# Substitutions in a nanobody against ribosomal protein bL25

The target is the large ribosomal subunit protein bL25 from Clostridiaceae.

Target sequence: MSKLALMGEMRDSTKKKSLKALRREGYVPGILYGRNIENKNIKIRENDLKRTFNYCNVGSKVELNIGNEGILTLVKNIQYHAVKGNIIHIDFQELTKGEKIRVKIPIHLTNKSSVESNTMVVQEQLKEIEIQTLPEYLPDNIEVDACVLDSKESITVADLDIYNNKDIEILSEPEQVIATLAYASKQEAAVTEEDTFASLTDL

Starting nanobody (residues are numbered sequentially along each chain): EVQLVESGGGLVQAGGSLRLSCAASGSTDDIFSMGWYRQAPGKQRVVVASIRFGGRTTYSNSVKGRFTISRDNAKNTVYLQMNSLKPEDTAVYYCWLLGWNLSSYWGQGTQVTVSS

Structure prediction before any mutation:
Amino acid sequence: MSKLALMGEMRDSTKKKSLKALRREGYVPGILYGRNIENKNIKIRENDLKRTFNYCNVGSKVELNIGNEGILTLVKNIQYHAVKGNIIHIDFQELTKGEKIRVKIPIHLTNKSSVESNTMVVQEQLKEIEIQTLPEYLPDNIEVDACVLDSKESITVADLDIYNNKDIEILSEPEQVIATLAYASKQEAAVTEEDTFASLTDL
Amino acid sequence: EVQLVESGGGLVQAGGSLRLSCAASGSTDDIFSMGWYRQAPGKQRVVVASIRFGGRTTYSNSVKGRFTISRDNAKNTVYLQMNSLKPEDTAVYYCWLLGWNLSSYWGQGTQVTVSS
């Protein structure tokens, strides 16, 4: 995952400015979630966010600079405009030693080309895994080798590189399917199934 | 793992200057912040100055305006320029590093002694 620095500003809640007005002024509103304290309403210049966000996503670590403080944070949530695709809201979680965090981390499926052919494709059914852990045990990435499909019908949560890590709690069932090998004539259906699974994991 | 090597301490007259250096070796992608603590005889170790990943610096009130922290990212080295030194600045100075995973590392310390 990327490591980046962003400038943020507190939002003055006493002035009751609408989020729409903030966006017109070139800001993206957000929330900084802190340890056992009230959440802080923040804003980030859209241009600063555009310059840095090509290299980060949910689960990325960010130094969030507010006033004279540089706070080690994790991107907790990103909300996109459905049509324009720009970020309209972004939330950060302050990372505090000794305080567990819950986050959805993308699953990276490696070596897909070694098992795919003109007749067989890898059908991805789960693209993210939700974990709970202390910040010091937070993985940079979660990988699984698609070559497992040479000897198994499917790749499951039990096949993840982090599965046996006692310091990481995986919030999905071990038998939940991540990917399968399917005939290429079903590739359009695989994309549709992928979107459906992503929606279900957000519940 | 990260290892920290400090240099530049010594004996100096009040009003003088010293420059401390601390080189970090090991995983260069893990550094979130570096800085300096000091421990006077019989007292707790306290923060002096720090520099964050994005370059922002922080100083204790007792050293503001006299000390300057800086960093050479190519060498993973942090410096502390100490000017207008006072006898109260006499302490063991420890280099400190905080990783992005919240692991912390300490140097062995270097003695700074300021004579009146």

All structures and binding effects described here are computed, not measured.

## Trp100Tyr

Trp100, in the binder's CDR3, lies against the target's Lys3, Lys61, Val62, Glu63 and Leu72. Predicted affinity for the target is reduced after Trp100Tyr, so the starting design remains the parent sequence. The variant has no reliable modelled pose. Tyrosine is aromatic too, but its single ring probably covers too little of the surface that tryptophan spans.

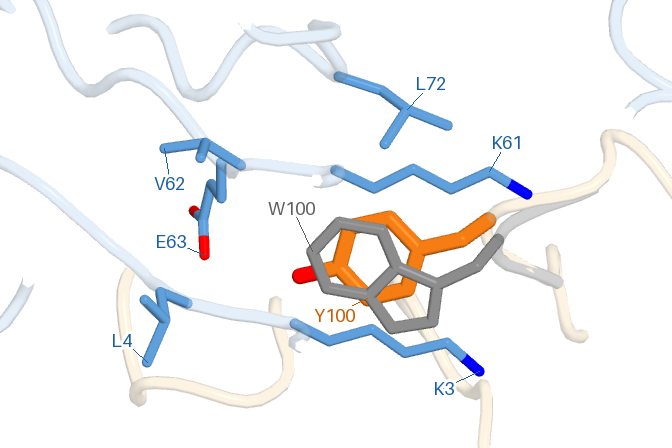
Trp100Tyr overlaid on the parent pose, with the old side chain gray, the new one orange and target residues, including Lys3, Lys61, Glu63 and Leu72, blue. The close-ups each come from a single predicted structure, whose polar contacts are dashed; a bond that most other predictions lack is treated as absent in the text.

## Asn101Pro

The neighboring CDR3 residue, Asn101, rests against Glu136 in a target helix. The computed effect of Asn101Pro is unfavorable for binding, and the substitution is dropped. The complex cannot be modelled with confidence. Proline removes a polar side chain and restricts the backbone, either of which could unsettle the loop.

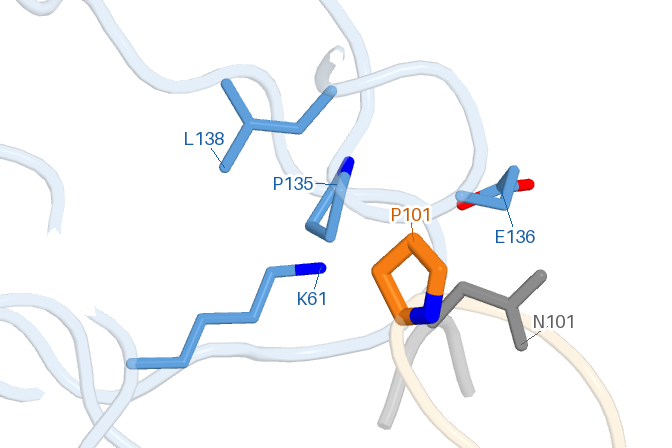
Asn101Pro overlaid on the parent pose, near target Lys61, Pro135 and Glu136.

## Phe32Tyr

In CDR1, Phe32 packs against Glu63 and Leu72 on the target's strands. The Phe32Tyr variant is predicted to be less able to bind and is set aside. Its placement on the target is uncertain. The only addition is a hydroxyl group, which may lack room or a hydrogen-bonding partner here.

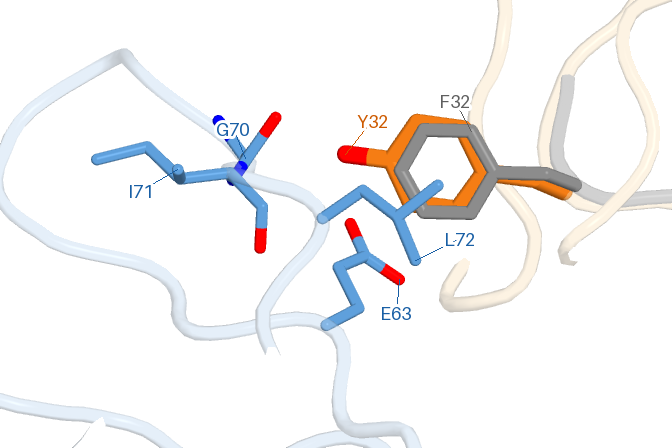
Phe32Tyr overlaid on the parent pose, beside target Glu63, Gly70, Ile71 and Leu72.

## Phe53Asn

Phe53, in CDR2, covers Lys3, Leu4 and Ala5 near the target's N-terminus. With Phe53Asn, predicted binding deteriorates, and the parent sequence stands. No dependable pose emerges. A small polar amide is probably a poor replacement for a broad nonpolar ring on this patch.

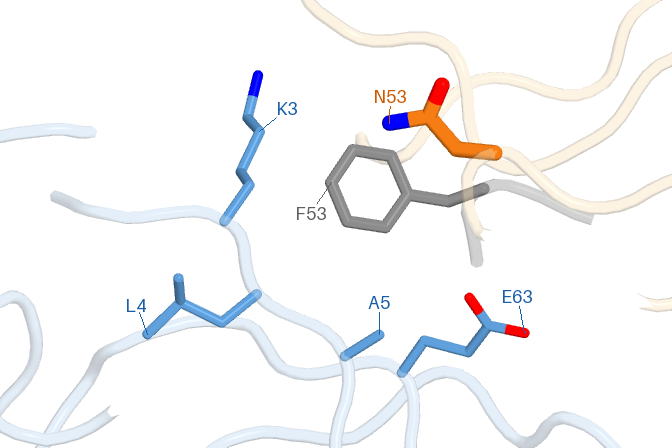
Phe53Asn overlaid on the parent pose, by target Lys3, Leu4, Ala5 and Glu63.

## Gly54Lys

The backbone of Gly54, also in CDR2, forms a hydrogen bond with the target's Glu63. Gly54Lys is predicted to give a worse binder and is not kept. The model finds no convincing arrangement for the pair. Although lysine could in principle pair with the glutamate, the close backbone approach may depend on glycine's small size and conformational freedom.

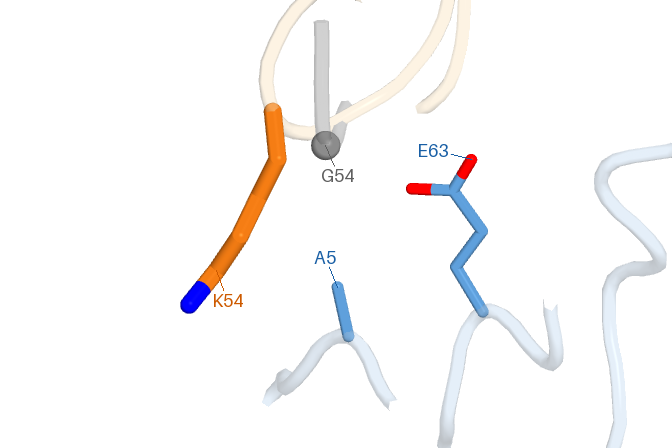
Gly54Lys overlaid on the parent pose, next to target Ala5 and Glu63.

## Leu102Tyr

Leu102, in CDR3, touches the target's Leu72, Pro135 and the loop running from Leu95 to Lys97. Modelled affinity falls after Leu102Tyr, so leucine stays. The variant's binding geometry is unresolved. A plausible explanation is that the longer, rigid side chain crowds this part of the target.

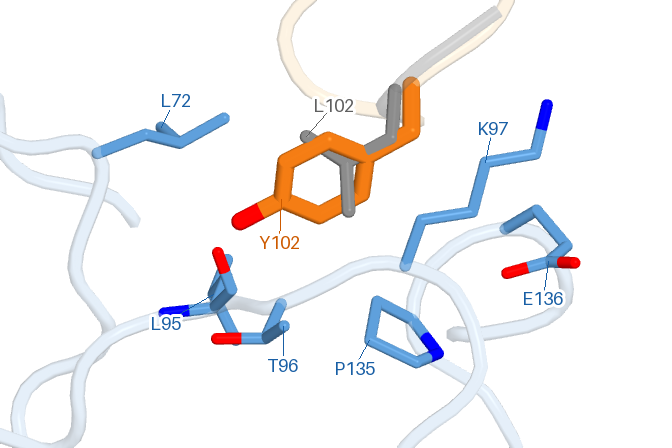
Leu102Tyr overlaid on the parent pose, among target Leu72, Leu95, Thr96, Lys97 and Pro135.

## Phe53Leu

This variant places leucine where the binder's Phe53 meets target Lys3, Leu4 and Ala5. The predicted effect on binding is unfavorable, and the parent is retained. Again there is no trustworthy pose. Since leucine is nonpolar, hydrophobicity alone appears insufficient, and the ring's size or flat shape may matter.

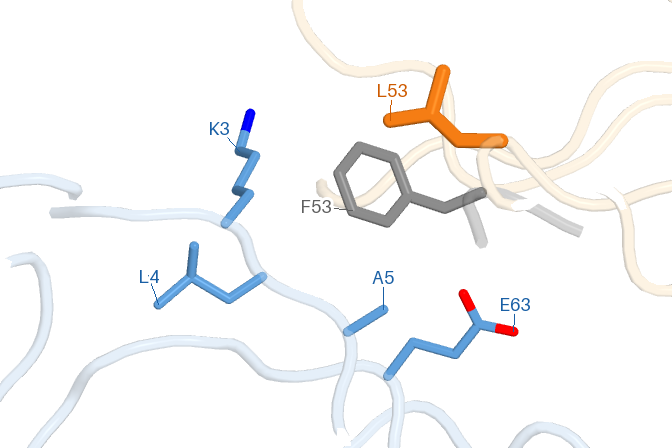
Phe53Leu overlaid on the parent pose, by target Lys3, Leu4, Ala5 and Glu63.

## Phe53His

Histidine offers a different ring in place of Phe53, against the same N-terminal stretch of the target. The Phe53His variant is expected to bind less well and is discarded. The model cannot position it reliably. Histidine is flat but smaller and more polar, suggesting that this patch prefers a ring that is both broad and nonpolar.

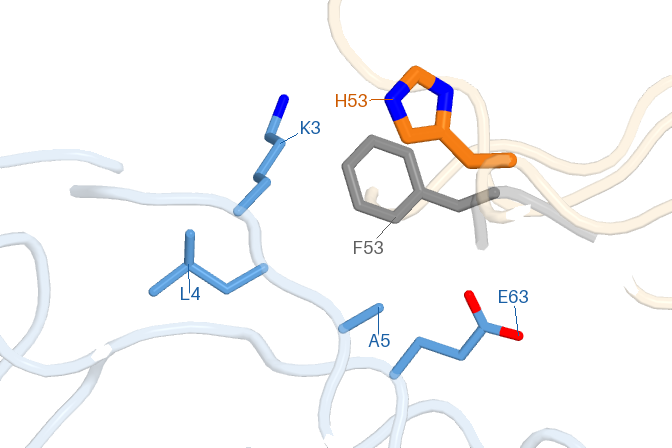
Phe53His overlaid on the parent pose, by target Lys3, Leu4, Ala5 and Glu63.

## Asp30Phe

Asp30, in CDR1, forms a salt bridge with the target's Lys3. Computed binding weakens with Asp30Phe, leaving the parent sequence unchanged. No well-defined complex is obtained. Phenylalanine cannot supply the negative charge, and losing that pairing is the likely cost.

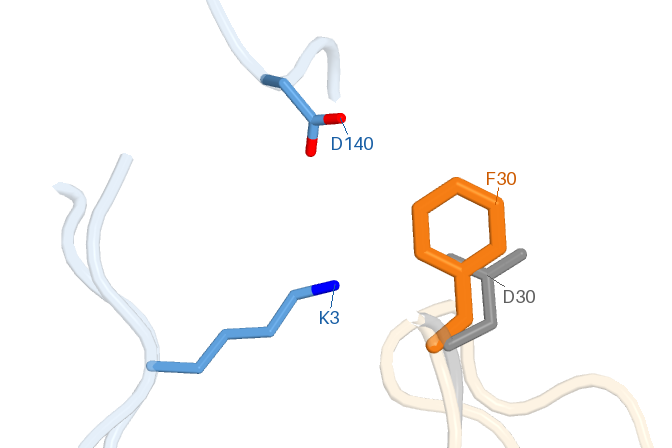
Asp30Phe overlaid on the parent pose, near target Lys3 and Asp140.

## Gly99Asp

Gly99, in CDR3, only grazes the target's Leu72. Gly99Asp is predicted to make a better binder, and this variant becomes the parent sequence.

Asp99 itself has just the same marginal contact. The gains appear beside it, where the binder's Trp100 backbone and Asn101 now form hydrogen bonds with target Lys61. The effect therefore seems indirect: replacing a flexible glycine may steady the loop in a shape that presents its neighbors to the lysine.

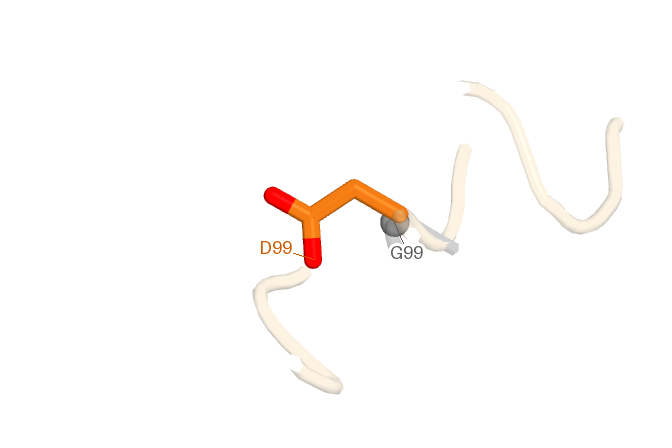
Gly99Asp in close-up, with no target residue near enough to be drawn.

## Arg52Tyr

In the new parent, Arg52 of CDR2 donates a hydrogen bond to the backbone of target Gly70. Predicted affinity is greatly improved after Arg52Tyr, which is carried forward alongside Gly99Asp.

Tyr52 packs against Glu63 and Gly70, and the surrounding contacts shift. The binder's Phe53 gains a backbone hydrogen bond to Glu63, Thr58 meets Asn68, and Leu102 settles against Leu72, while Phe53 loses its packing on Ala5 and Arg56 its packing on Glu69. Glycine leaves a strand's surface exposed, so a flat ring may lie there more snugly than a flexible arginine and seat CDR2 better.

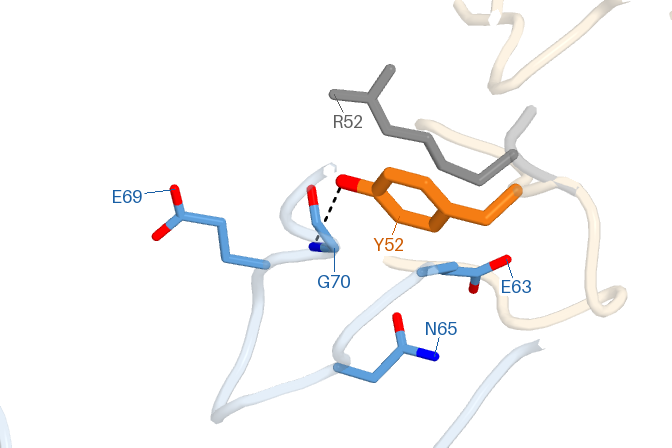
Arg52Tyr beside target Glu63, Asn65, Glu69 and Gly70.

## Trp100Asp

The binder's Trp100 still spans target Lys3, Lys61, Val62, Glu63 and Leu72, with its backbone now bonded to Lys61. The computed effect of Trp100Asp is strongly unfavorable, and tryptophan is retained. No credible pose is found. Despite the nearby lysines, aspartate gives up most of the packing surface and may be repelled by Glu63. As with tyrosine, the result points to a need for a large ring system.

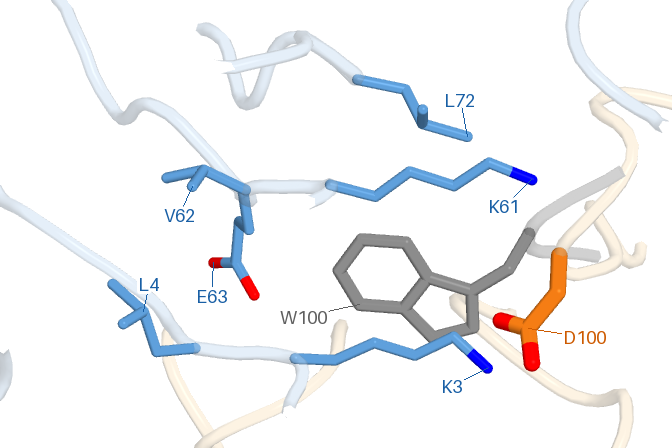
Trp100Asp overlaid on the parent pose, against target Lys3, Lys61, Val62, Glu63 and Leu72.

## Tyr59Lys

Tyr59, at the end of CDR2, brushes Asn68 in a target loop. The Tyr59Lys variant is predicted to be about as able to bind as the parent, which stays in place. Lys59 makes no persistent contact with the target. A side chain this peripheral probably contributes little in either form.

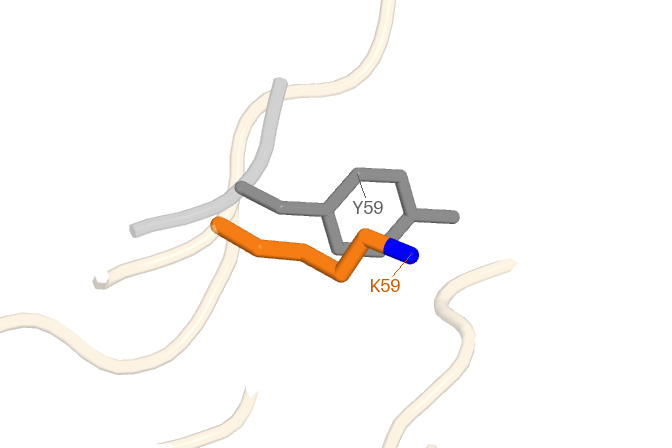
Tyr59Lys in close-up, with no target residue within drawing range.

## Phe53Val

In the current parent, Phe53 packs on target Lys3 and Leu4 and bonds through its backbone to Glu63. With Phe53Val, predicted binding deteriorates sharply, and the substitution is rejected. The variant's position on the target is poorly defined. Short, branched valine probably cannot cover the same surface, in keeping with the other replacements at this site.

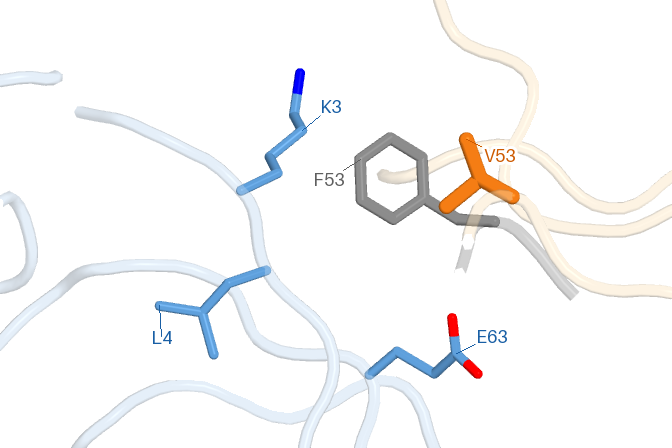
Phe53Val overlaid on the parent pose, by target Lys3, Leu4 and Glu63.

## Leu102Trp

Here tryptophan replaces the binder's Leu102, which lies among target Leu72, Leu95, Thr96, Lys97 and Pro135. The variant is predicted to be a much worse binder and is not adopted. Its modelled pose is unreliable. Taken with Leu102Tyr, this suggests that the site has too little space for a bulky aromatic group.

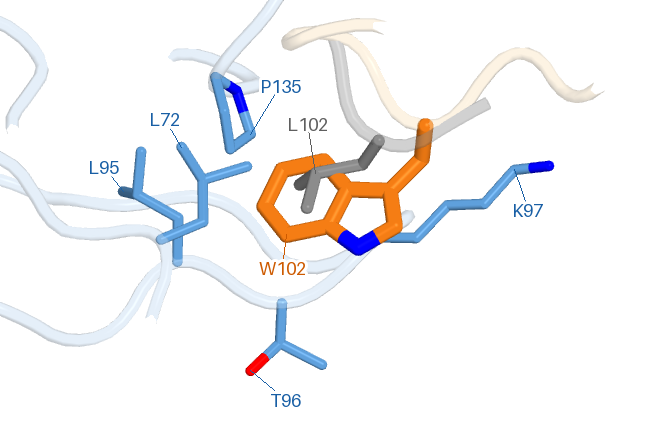
Leu102Trp among target Leu72, Leu95, Thr96, Lys97 and Pro135.

## Phe32Val

The binder's Phe32 now contacts target Ile71 as well as Glu63 and Leu72. Computed affinity is greatly reduced after Phe32Val, so phenylalanine stays.

Val32 keeps only the contact with Leu72. The binder's Phe53 picks up packing on Glu63, which apparently does not compensate. Valine seems too short to bridge the strands, and the earlier tyrosine result suggests that a nonpolar ring tip matters as well as reach.

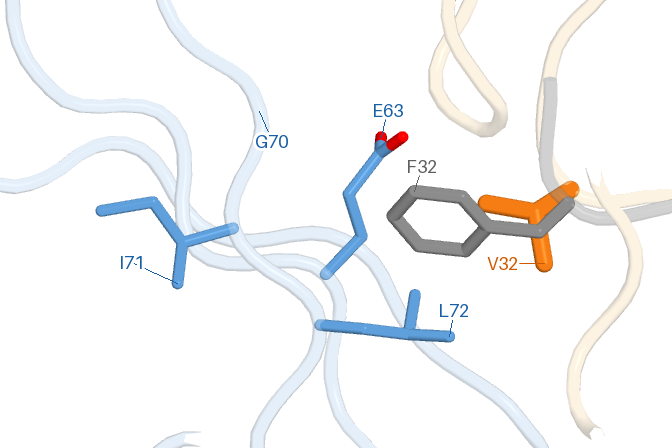
Phe32Val beside target Glu63, Gly70, Ile71 and Leu72.

## Tyr52Thr

The binder's Tyr52 lies on target Glu63 and Gly70. The predicted effect of Tyr52Thr is unfavorable for binding, and the parent keeps its tyrosine.

Thr52 forms a hydrogen bond with Glu63 in place of the ring's packing. The binder's Phe53 returns to Ala5, and Arg56 packs on Glu69 and Gly70, but the Phe53 backbone bond to Glu63 and the Thr58 contact with Asn68 disappear. This reverses much of the shift seen with Arg52Tyr, supporting the idea that the ring helps position the whole loop.

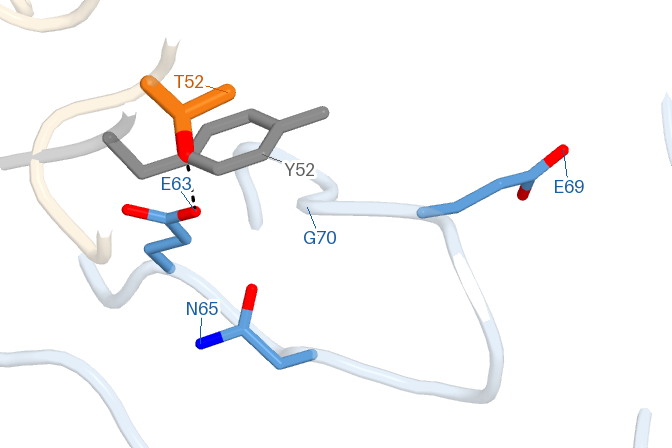
Tyr52Thr beside target Glu63, Asn65, Glu69 and Gly70.

## Leu102Ala

Alanine shortens the binder's Leu102, which contacts target Leu72, Leu95, Thr96, Lys97 and Pro135. The Leu102Ala variant is predicted to be better able to bind and becomes the parent sequence.

Ala102 touches only Thr96 and Lys97. Elsewhere, the binder's Phe32 gains packing on Gly70, and Leu98 on Leu72. Even leucine may have been too bulky, with its removal letting other residues settle onto the strands. That reading also fits the tyrosine and tryptophan variants.

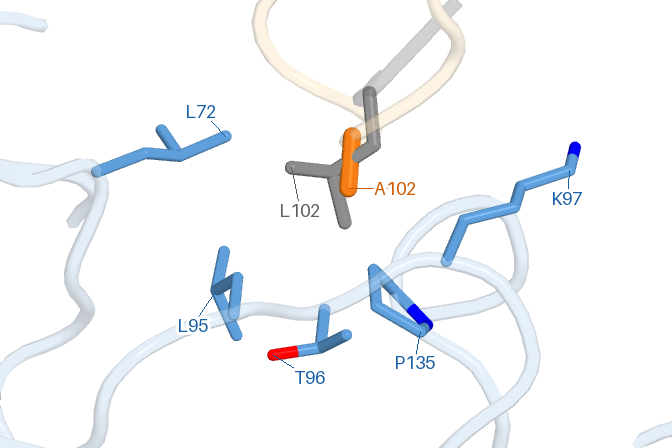
Leu102Ala among target Leu72, Leu95, Thr96, Lys97 and Pro135.

## Arg52Tyr + Gly99Asp + Leu102Ala

The best design overall combines these substitutions. It is predicted to bind far better than the starting nanobody, and its interface is modelled with confidence.

Final sequence: EVQLVESGGGLVQAGGSLRLSCAASGSTDDIFSMGWYRQAPGKQRVVVASIYFGGRTTYSNSVKGRFTISRDNAKNTVYLQMNSLKPEDTAVYYCWLLDWNASSYWGQGTQVTVSS

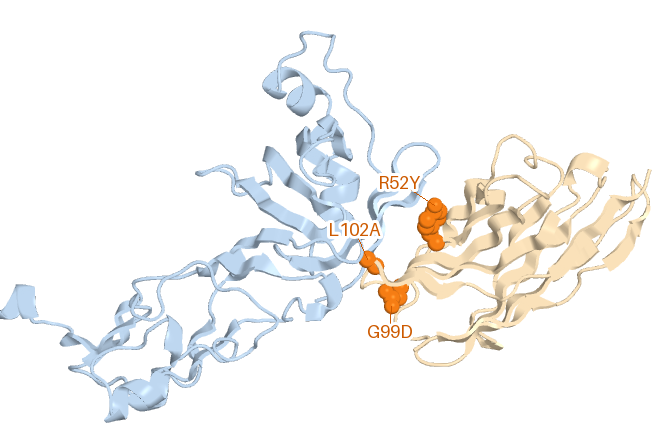
The whole final complex, with the target pale blue, the binder pale orange and the side chains that differ from the start shown as orange spheres.

## What bL25 asks of a binder

The predictions favor aromatic side chains laid across the target's strands, around Glu63 and Leu72. On the binder, Trp100 spans the surface from Lys3 to Leu72, Phe32 covers Glu63 and Gly70 through Leu72, and Phe53 rests on Lys3 and Leu4. Every replacement tried at these positions lowers predicted binding, including other aromatics. At position 52, tyrosine is favored over arginine and threonine; in the final model it both packs on Glu63 and Gly70 and forms a hydrogen bond with the Gly70 backbone.

Polar contacts surround this packing. The predictions support keeping the binder's Asp30 for its salt bridge to Lys3, Gly54 for its backbone bond to Glu63, and Asn101 beside Lys61 and Glu136, although each rests on a single alternative. Aspartate is preferred to glycine at position 99, apparently through its influence on CDR3. The binder's Arg56 and Ser103 also form hydrogen bonds in the final model, but neither is varied, while position 59 tolerates lysine.

Position 102, facing target Thr96 and Lys97, does best with a small side chain. The changes to avoid, on these predictions, are added bulk at 102 or 54, proline at 101, loss of the charge at 30, and smaller or more polar replacements for the central aromatic residues.